# Interface preferences of a minibinder against a Bacillus CapD-like protein

The target was the polysaccharide biosynthesis protein CapD-like domain-containing protein from Bacillus: MLQLFMNQIKKKEIKITDKRMTRFFLTRENAIKLLIKAATIGKGGEIFVMKSSAWRILDLAEVLIEESGERDVKVVEFGARPGERFHEVLISEHESQNTVVYDEDFLIVLPTINIPGLKQFYADCLPVKGNYSSKEFLMTKEEIKQMLVEGGFLK

The starting design was a 67-residue minibinder: QFFFFFLRITSPESGGTLEEKLEDIIEQFEEDFEDNPDDPKKDGVDPDDYEEVIEELREFLREFKKQ

Predicted starting complex, target first:
């Protein structure tokens, strides 16, 4: 996505699906962190969910235009494909009934079947307050810029 | 670079080494991608990006095993 947008900026036209579209993101480094931590902590049967921020695709495009220094770049909406989602859901409302907060990085979805000791292991964790959707965890444009700089995607 | 599918991991069963658990997790993503092409959570994801991440995780595991 980032490389595609950067190439389109050179052509003075960024194409996005829809201005309402939001997406979670995960860096390579955080994906590896998630893998290692789930493998190290996990008891078996639970689902580890990375607590992630999201962006509006329009906001990402605008940050990239602003940081490129290019002038007169247009943002064009070409419309969602059939079945394409505007928002991503990491934890549904139904799953939230069995989901707890592990720490600053992770949520845990517990299985409905009884696995001995599993609920006790997570007994001190607080329940989540509802679903986890990309439309509700949006970064500001300044937060997007800072994250991209810190991640080495911008100067 | 940015991947939705790696935001959720089913915990591997207890009793394995860290290497075995990491392998199990990577295999889960490989099987999920191959077995469920129409999964709604995969909508709007470029399949080549998913395969690239799998390859990167496999490279990580190979480097980890060399230690």
């Amino acid at each position: 996505m980032l490389q595609l947008f950067m190439n389109q900026i050179k052509k003075k036209e960024i194409k996005i699906t829809d201005k309402r579209m939001t997406r979670f993101f995960l860096t390579r480094e955080n994906a590896i962190k998630l893998l290692i931590k789930a493998a190290t902590i996990g008891k078996g049967g639970e689902i580890f969910v990375m607590k992630s921020s999201a962006w509006r695709i329009l906001d990402l495009a605008e940050v990239l235009i602003e940081e490129s220094g290019e002038r007169d770049v247009k943002v064009v909406e070409f419309g969602a494909r059939p079945g394409e989602r505007f928002h991503e859901v990491l934890i549904s409302e139904h799953e939230s009934q069995n989901t707890v907060v592990y720490d600053e990085d992770f949520l845990i979805v517990l299985p409905t079947i009884n696995i001995p000791g599993l609920k006790q292991f997570y007994a001190d964790c607080l329940p989540v307050k509802g679903n986890y959707s990309s439309k509700e965890f949006l970064m500001t444009k300044e937060e997007i810029k800072q994250m991209l700089v810190e991640g080495g995607f911008l100067k | 670079q940015f991947f939705f599918f790696f935001l959720r991991i089913t915990s591997p069963e207890s009793g394995g080494t860290l290497e075995e658990k990491l392998e199990d997790i990577i295999e889960q993503f490989e099987e999920d991608f191959e077995d469920n092409p129409d999964d709604p959570k995969k909508d709007g994801v470029d399949p080549d990006d998913y395969e690239e991440v799998i390859e990167e995780l496999r490279e990580f595991l190979r480097e980890f095993k060399k230690q």

The site combined two surfaces. The binder's extended N-terminal segment ran past target residues Phe24–Thr27 and paired with the target strand around Phe48, while two binder helices covered the target helix bearing Ile32, Leu35 and Ala39.

All structures and effects described here were predicted, and none was measured. Each step was compared with the incumbent, the best design up to that point, and mutations were carried forward only where stated.

## The N-terminal segment

The first step, Phe2→Ile + Phe4→Ser, left the ranking essentially unchanged. Binder position 2 exchanged target Phe25, Thr27, Met147 and Phe153 for Leu26. Position 4 kept target Phe24, lost Leu90 and gained a hydrogen bond to Glu88, so losses and gains may have cancelled.

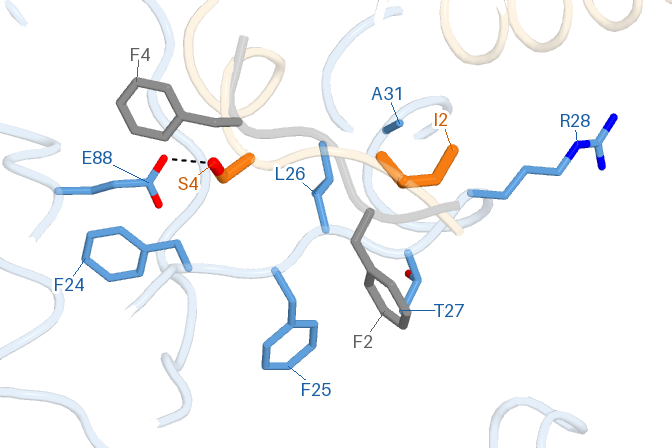
Phe2→Ile + Phe4→Ser, with old side chains gray, new ones orange, and target residues, including Phe24, Leu26 and Glu88, blue. In every panel, a dashed line is a polar contact in that particular model; the text follows the consensus of the predictions, so the two can differ.

Gln1→Glu made no appreciable difference to computed binding. Both side chains only grazed target Arg28 and Phe153, and the added charge formed no salt bridge.

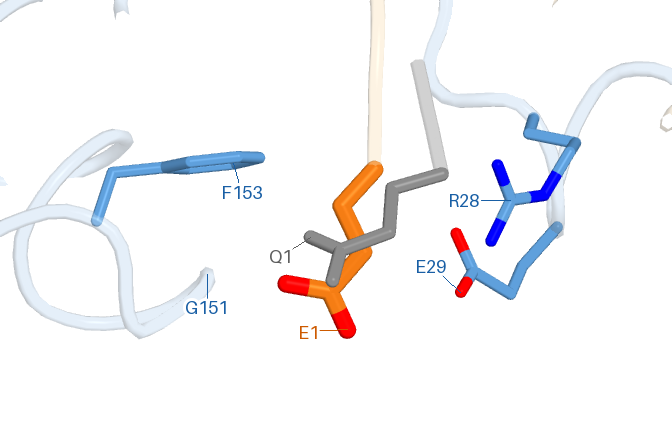
Gln1→Glu near target Arg28 and Phe153.

Phe6→Ala + Asp43→Ile ranked higher and became the incumbent. Binder Phe6 had scarcely engaged the target, whereas alanine rested against target Leu90, perhaps fitting the loop more easily. Binder Ile43 made no lasting contact, and Leu7 shifted from target Phe24 and Met50 to Ala31. Neither mutation could be credited alone.

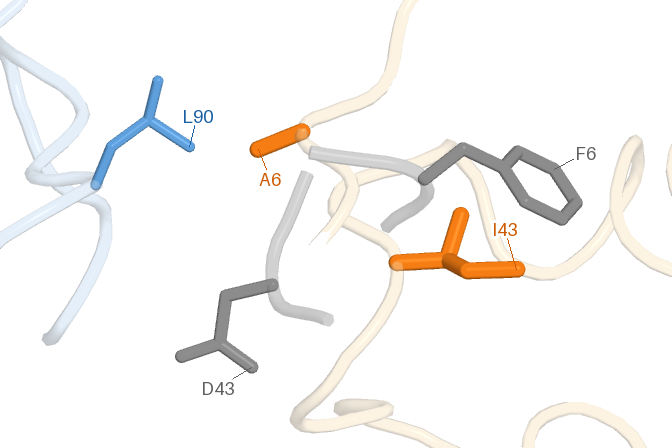
Phe6→Ala + Asp43→Ile with target Leu90.

## The helical face and the adjoining loop

Lys21→Leu + Phe60→Val was predicted to destabilize the complex greatly. Position 21, in the binder's first helix, still met target Ala39, but position 60, in the second, kept target Ile32 and lost Ile36. Binder Leu7 also left target Ala31. Valine's shorter reach plausibly contributed.

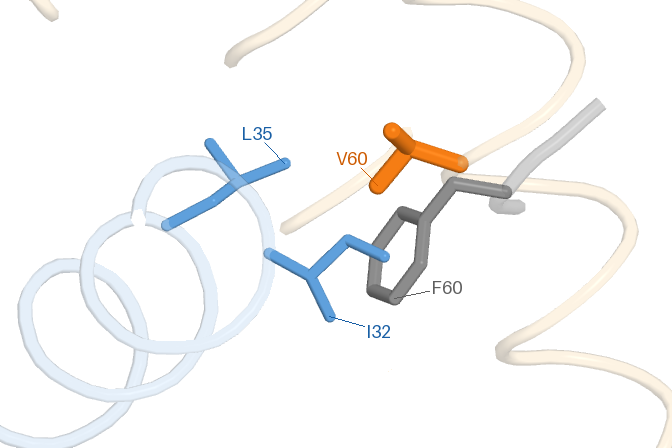
Phe60→Val beside target Ile32 and Leu35.

With Leu22→Glu, predicted affinity decreased. This first-helix position retained target Leu35 but lost Ala39, and a carboxylate was probably costly to bury against so nonpolar a surface.

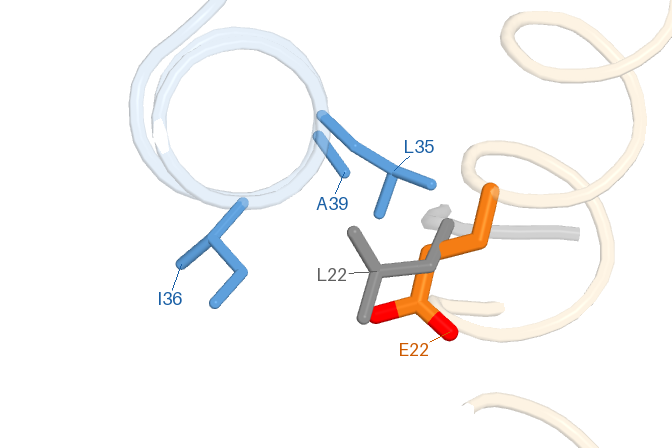
Leu22→Glu facing target Leu35, Ile36 and Ala39.

Phe60→Ile ranked lower. Like valine, isoleucine reached target Ile32 but not Ile36, although binder Leu22 picked up the latter. Hydrophobicity alone apparently could not replace the broad aromatic ring.

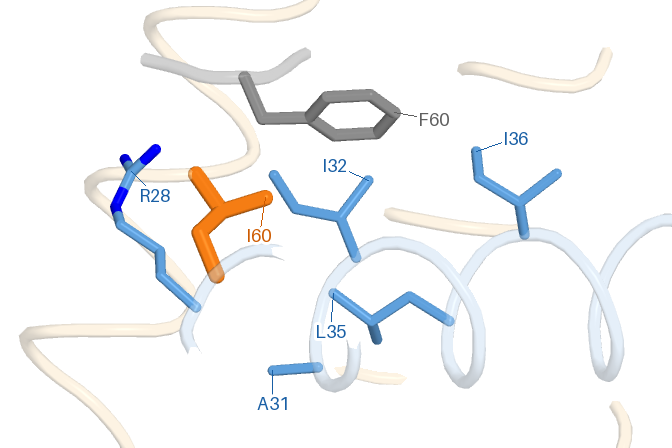
Phe60→Ile with target Ile32, Leu35 and Ile36.

Computed binding went down with Phe5→Val + Leu7→Tyr. Loop position 5 remained peripheral, while position 7 moved from target Leu26, Ala31 and Leu34 to Leu35. Despite some new contacts elsewhere, binder Ile9, Leu22 and Phe60 lost target Ala38, Leu35 and Ile32, respectively, suggesting that the bulky tyrosine disturbed the surrounding packing.

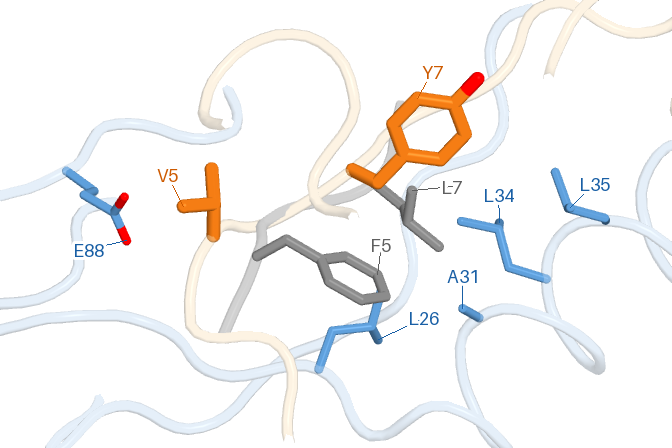
Phe5→Val + Leu7→Tyr near target Leu26, Leu34 and Leu35.

Arg8→Tyr + Ile25→Tyr was predicted to weaken binding severely. Binder Arg8 had formed a salt bridge with target Glu95 and a hydrogen bond to the target's Leu90 backbone, while binder Ile25 had covered target Leu35 and Ala39. The mutant could not be placed reliably, so lost charge pairing and helix crowding remained conjectures.

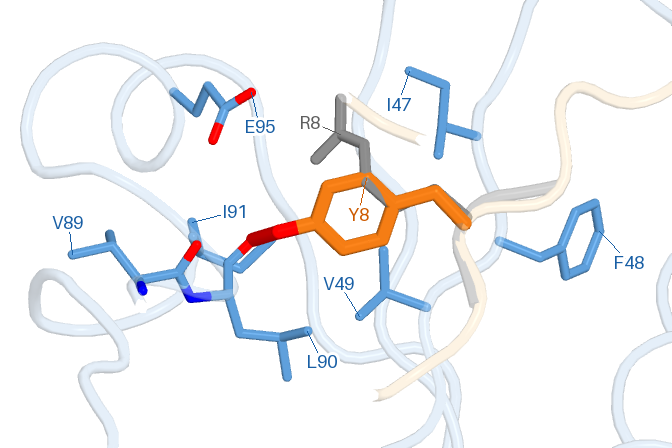
Arg8→Tyr with target Val49, Leu90 and Glu95.

Ile26→Tyr decreased predicted affinity. The first-helix isoleucine had leaned on target Leu35, but tyrosine found no stable target partner, possibly because its ring did not fit the same space.

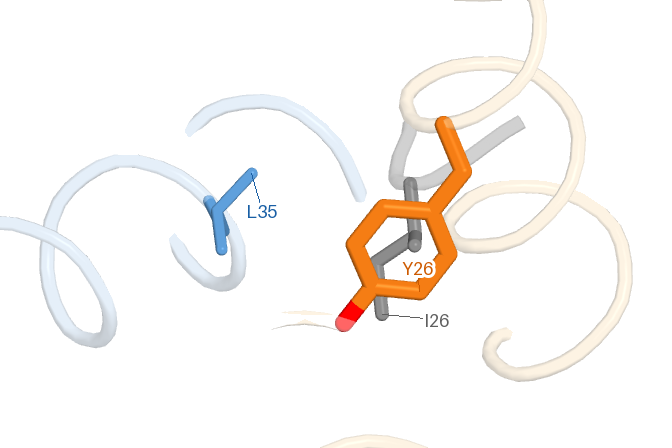
Ile26→Tyr beside target Leu35.

Phe2→Ile + Leu7→Val ranked below the incumbent. Binder position 2 kept only target Phe153, and position 7 only target Leu34. Both smaller side chains gave up nonpolar packing, and either could have caused the decline.

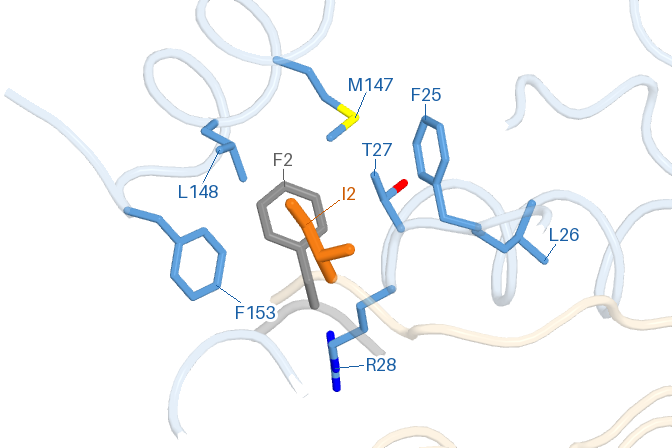
Phe2→Ile among target Phe25, Thr27, Met147 and Phe153.

Under Arg8→Phe + Leu18→Gln, computed binding went down sharply. No dependable arrangement of the complex emerged. Phenylalanine could not reproduce the arginine's polar bonds, and glutamine introduced polarity where binder Leu18 had met target Ala39 and Thr40. Both steps replacing Arg8 thus fared alike, although neither isolated it.

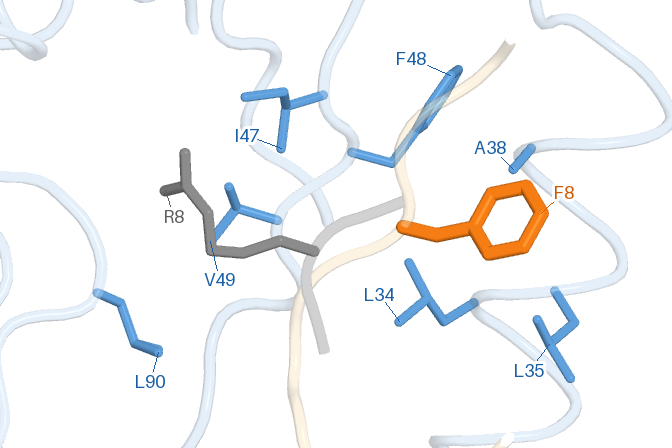
Arg8→Phe near target Ile47, Val49 and Leu90.

Phe4→Arg + Leu22→Ala was predicted to destabilize the complex. In this incumbent, binder Phe4 lay against target Met1, Leu2, Trp55 and Leu60. Arginine kept only Met1 of these and approached target Arg23, a likely source of repulsion. Binder Ala22 meanwhile fell short of target Ala39.

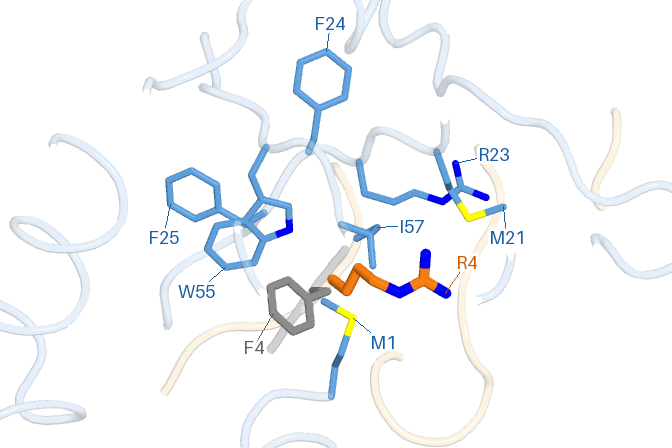
Phe4→Arg with target Met1, Arg23 and Trp55.

Leu22→Thr ranked far lower. Threonine lost target Leu35 and merely brushed Ala39, while the binder's second helix rearranged its contacts, with Phe60 leaving target Ile32. A short, polar, β-branched residue probably suited neither the helix nor the surface opposite.

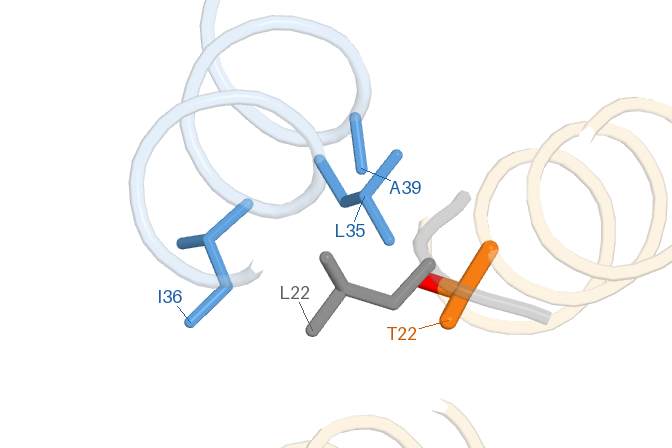
Leu22→Thr facing target Leu35, Ile36 and Ala39.

## The first strand and its surroundings

Phe4→Ser, now made alone, was predicted to strengthen binding and was carried forward. Serine gave up target Leu2 and Leu60 but stayed against Met1 and Trp55, forming a hydrogen bond with the latter. A compact polar group seemed to suit this loop position better than a large ring.

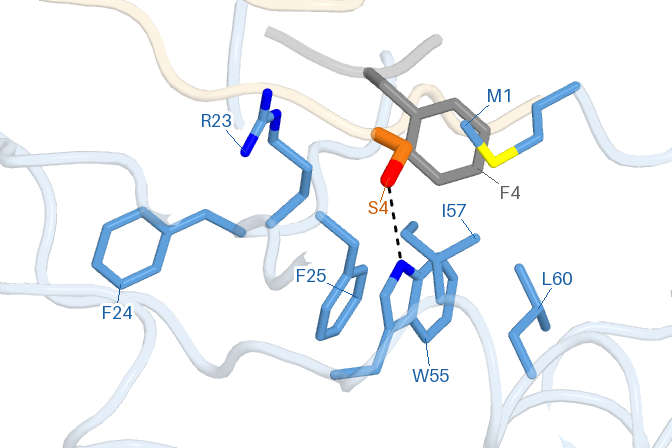
Phe4→Ser near target Met1, Trp55 and Leu60.

Predicted affinity decreased steeply with Ser4→Tyr + Ile25→Leu. Tyrosine lay against target Phe25 and Trp55 without the hydrogen bond, while binder Leu25 preserved the isoleucine's contacts. The backbone bond from binder Ala6 to target Glu88 also disappeared, as did packing by binder Ile26 and Glu56. Either mutation might have displaced these residues.

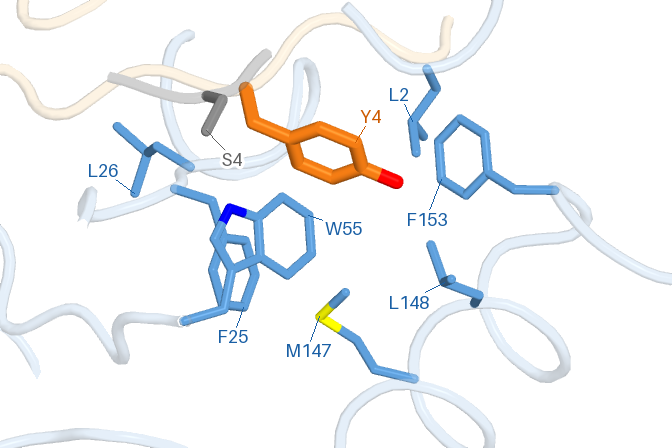
Ser4→Tyr beside target Phe25 and Trp55.

Phe2→Asp was predicted to weaken binding greatly. The ring had nestled among target Leu2, Thr27, Trp55, Leu148 and Phe153, whereas aspartate held no persistent contact, and binder Ala6 again lost its bond to target Glu88. This largely hydrophobic pocket presumably offered little to a small, charged residue.

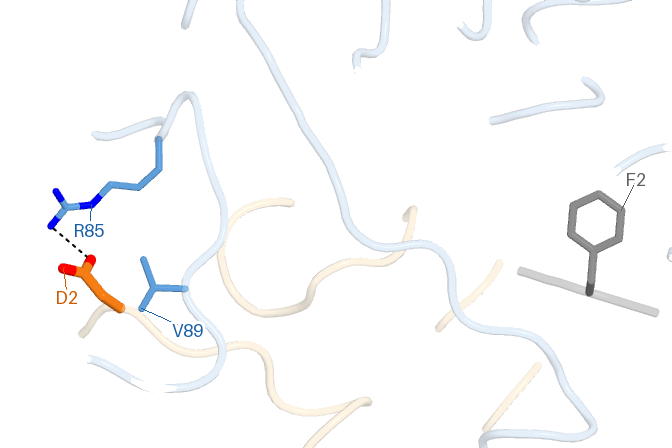
Phe2→Asp with target Arg85 and Val89.

Gln1→Asn + Ile43→Leu ranked lower. Binder position 1 kept its backbone pairing with target Arg28, but loop position 43 lost a backbone hydrogen bond to target Arg23. That loss offered a possible, though unisolated, explanation.

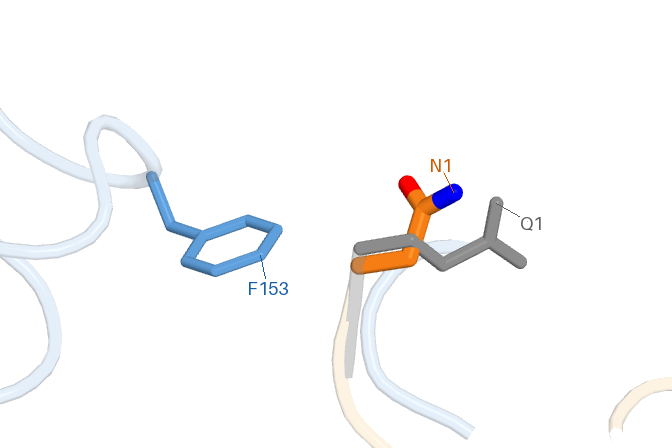
Gln1→Asn near target Phe153.

With Phe3→Tyr + Lys42→Arg, computed binding went up, and both mutations were retained. Binder position 3 maintained its backbone pairing with target Leu26, and position 42 went from marginal contact to none that persisted. The mutated residues' own contacts did not explain the gain, which may have been indirect: binder Phe5 now met target Leu26, and binder Ile43 met target Glu84.

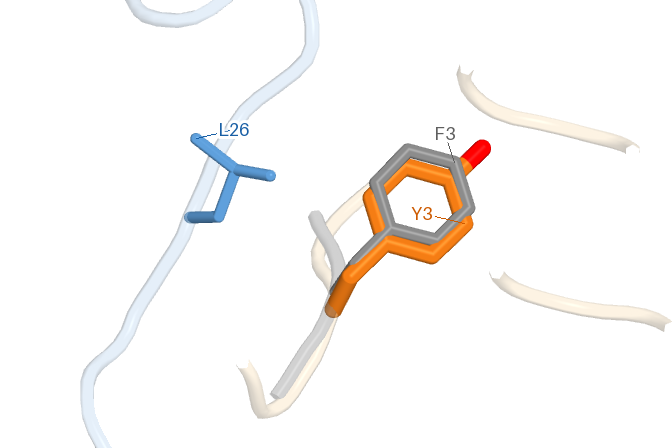
Phe3→Tyr beside target Leu26.

## The interface as a whole

The best design carried Phe3→Tyr + Phe4→Ser + Phe6→Ala + Lys42→Arg + Asp43→Ile. It ranked far higher than the start, and its interface was predicted with confidence.

Its sequence was: QFYSFALRITSPESGGTLEEKLEDIIEQFEEDFEDNPDDPKRIGVDPDDYEEVIEELREFLREFKKQ

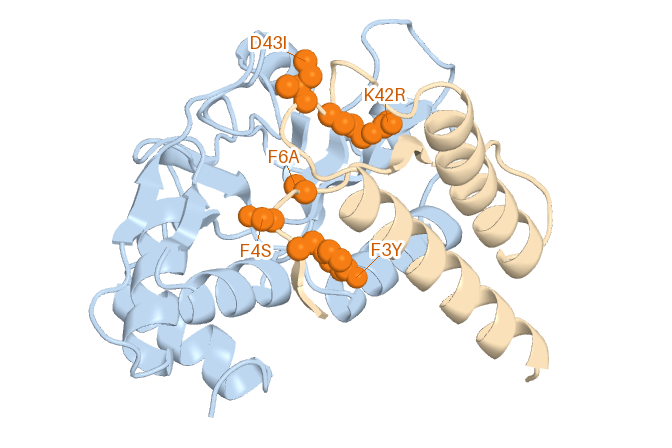
The whole final complex, with the target pale blue, the binder pale orange, and side chains differing from the start as orange spheres.

Along the binder's extended segment, the predictions favored an aromatic Phe2 in the pocket around target Phe153, a small hydrogen-bonding Ser4 beside target Trp55, a medium aliphatic Leu7 near target Leu26, and a positive Arg8 opposite target Glu95. A compact Ala6 against target Leu90 also appeared suitable, although the evidence for positions 6 to 8 came only from paired mutations. Binder Ile9 and Ser11 supplied backbone pairing with the target strand but were never varied.

Against the target helix spanning Ile32 to Ala39, the predictions favored nonpolar side chains of particular shapes: binder Leu22, Ile26 and Phe60, with less direct support for Leu18 and Ile25. They disfavored polar or charged residues at position 22, smaller branched residues at 60, tyrosine at 26 and aspartate at 2. Designs that removed Arg8, or placed arginine or tyrosine at position 4, also ranked lower, though each carried a second mutation.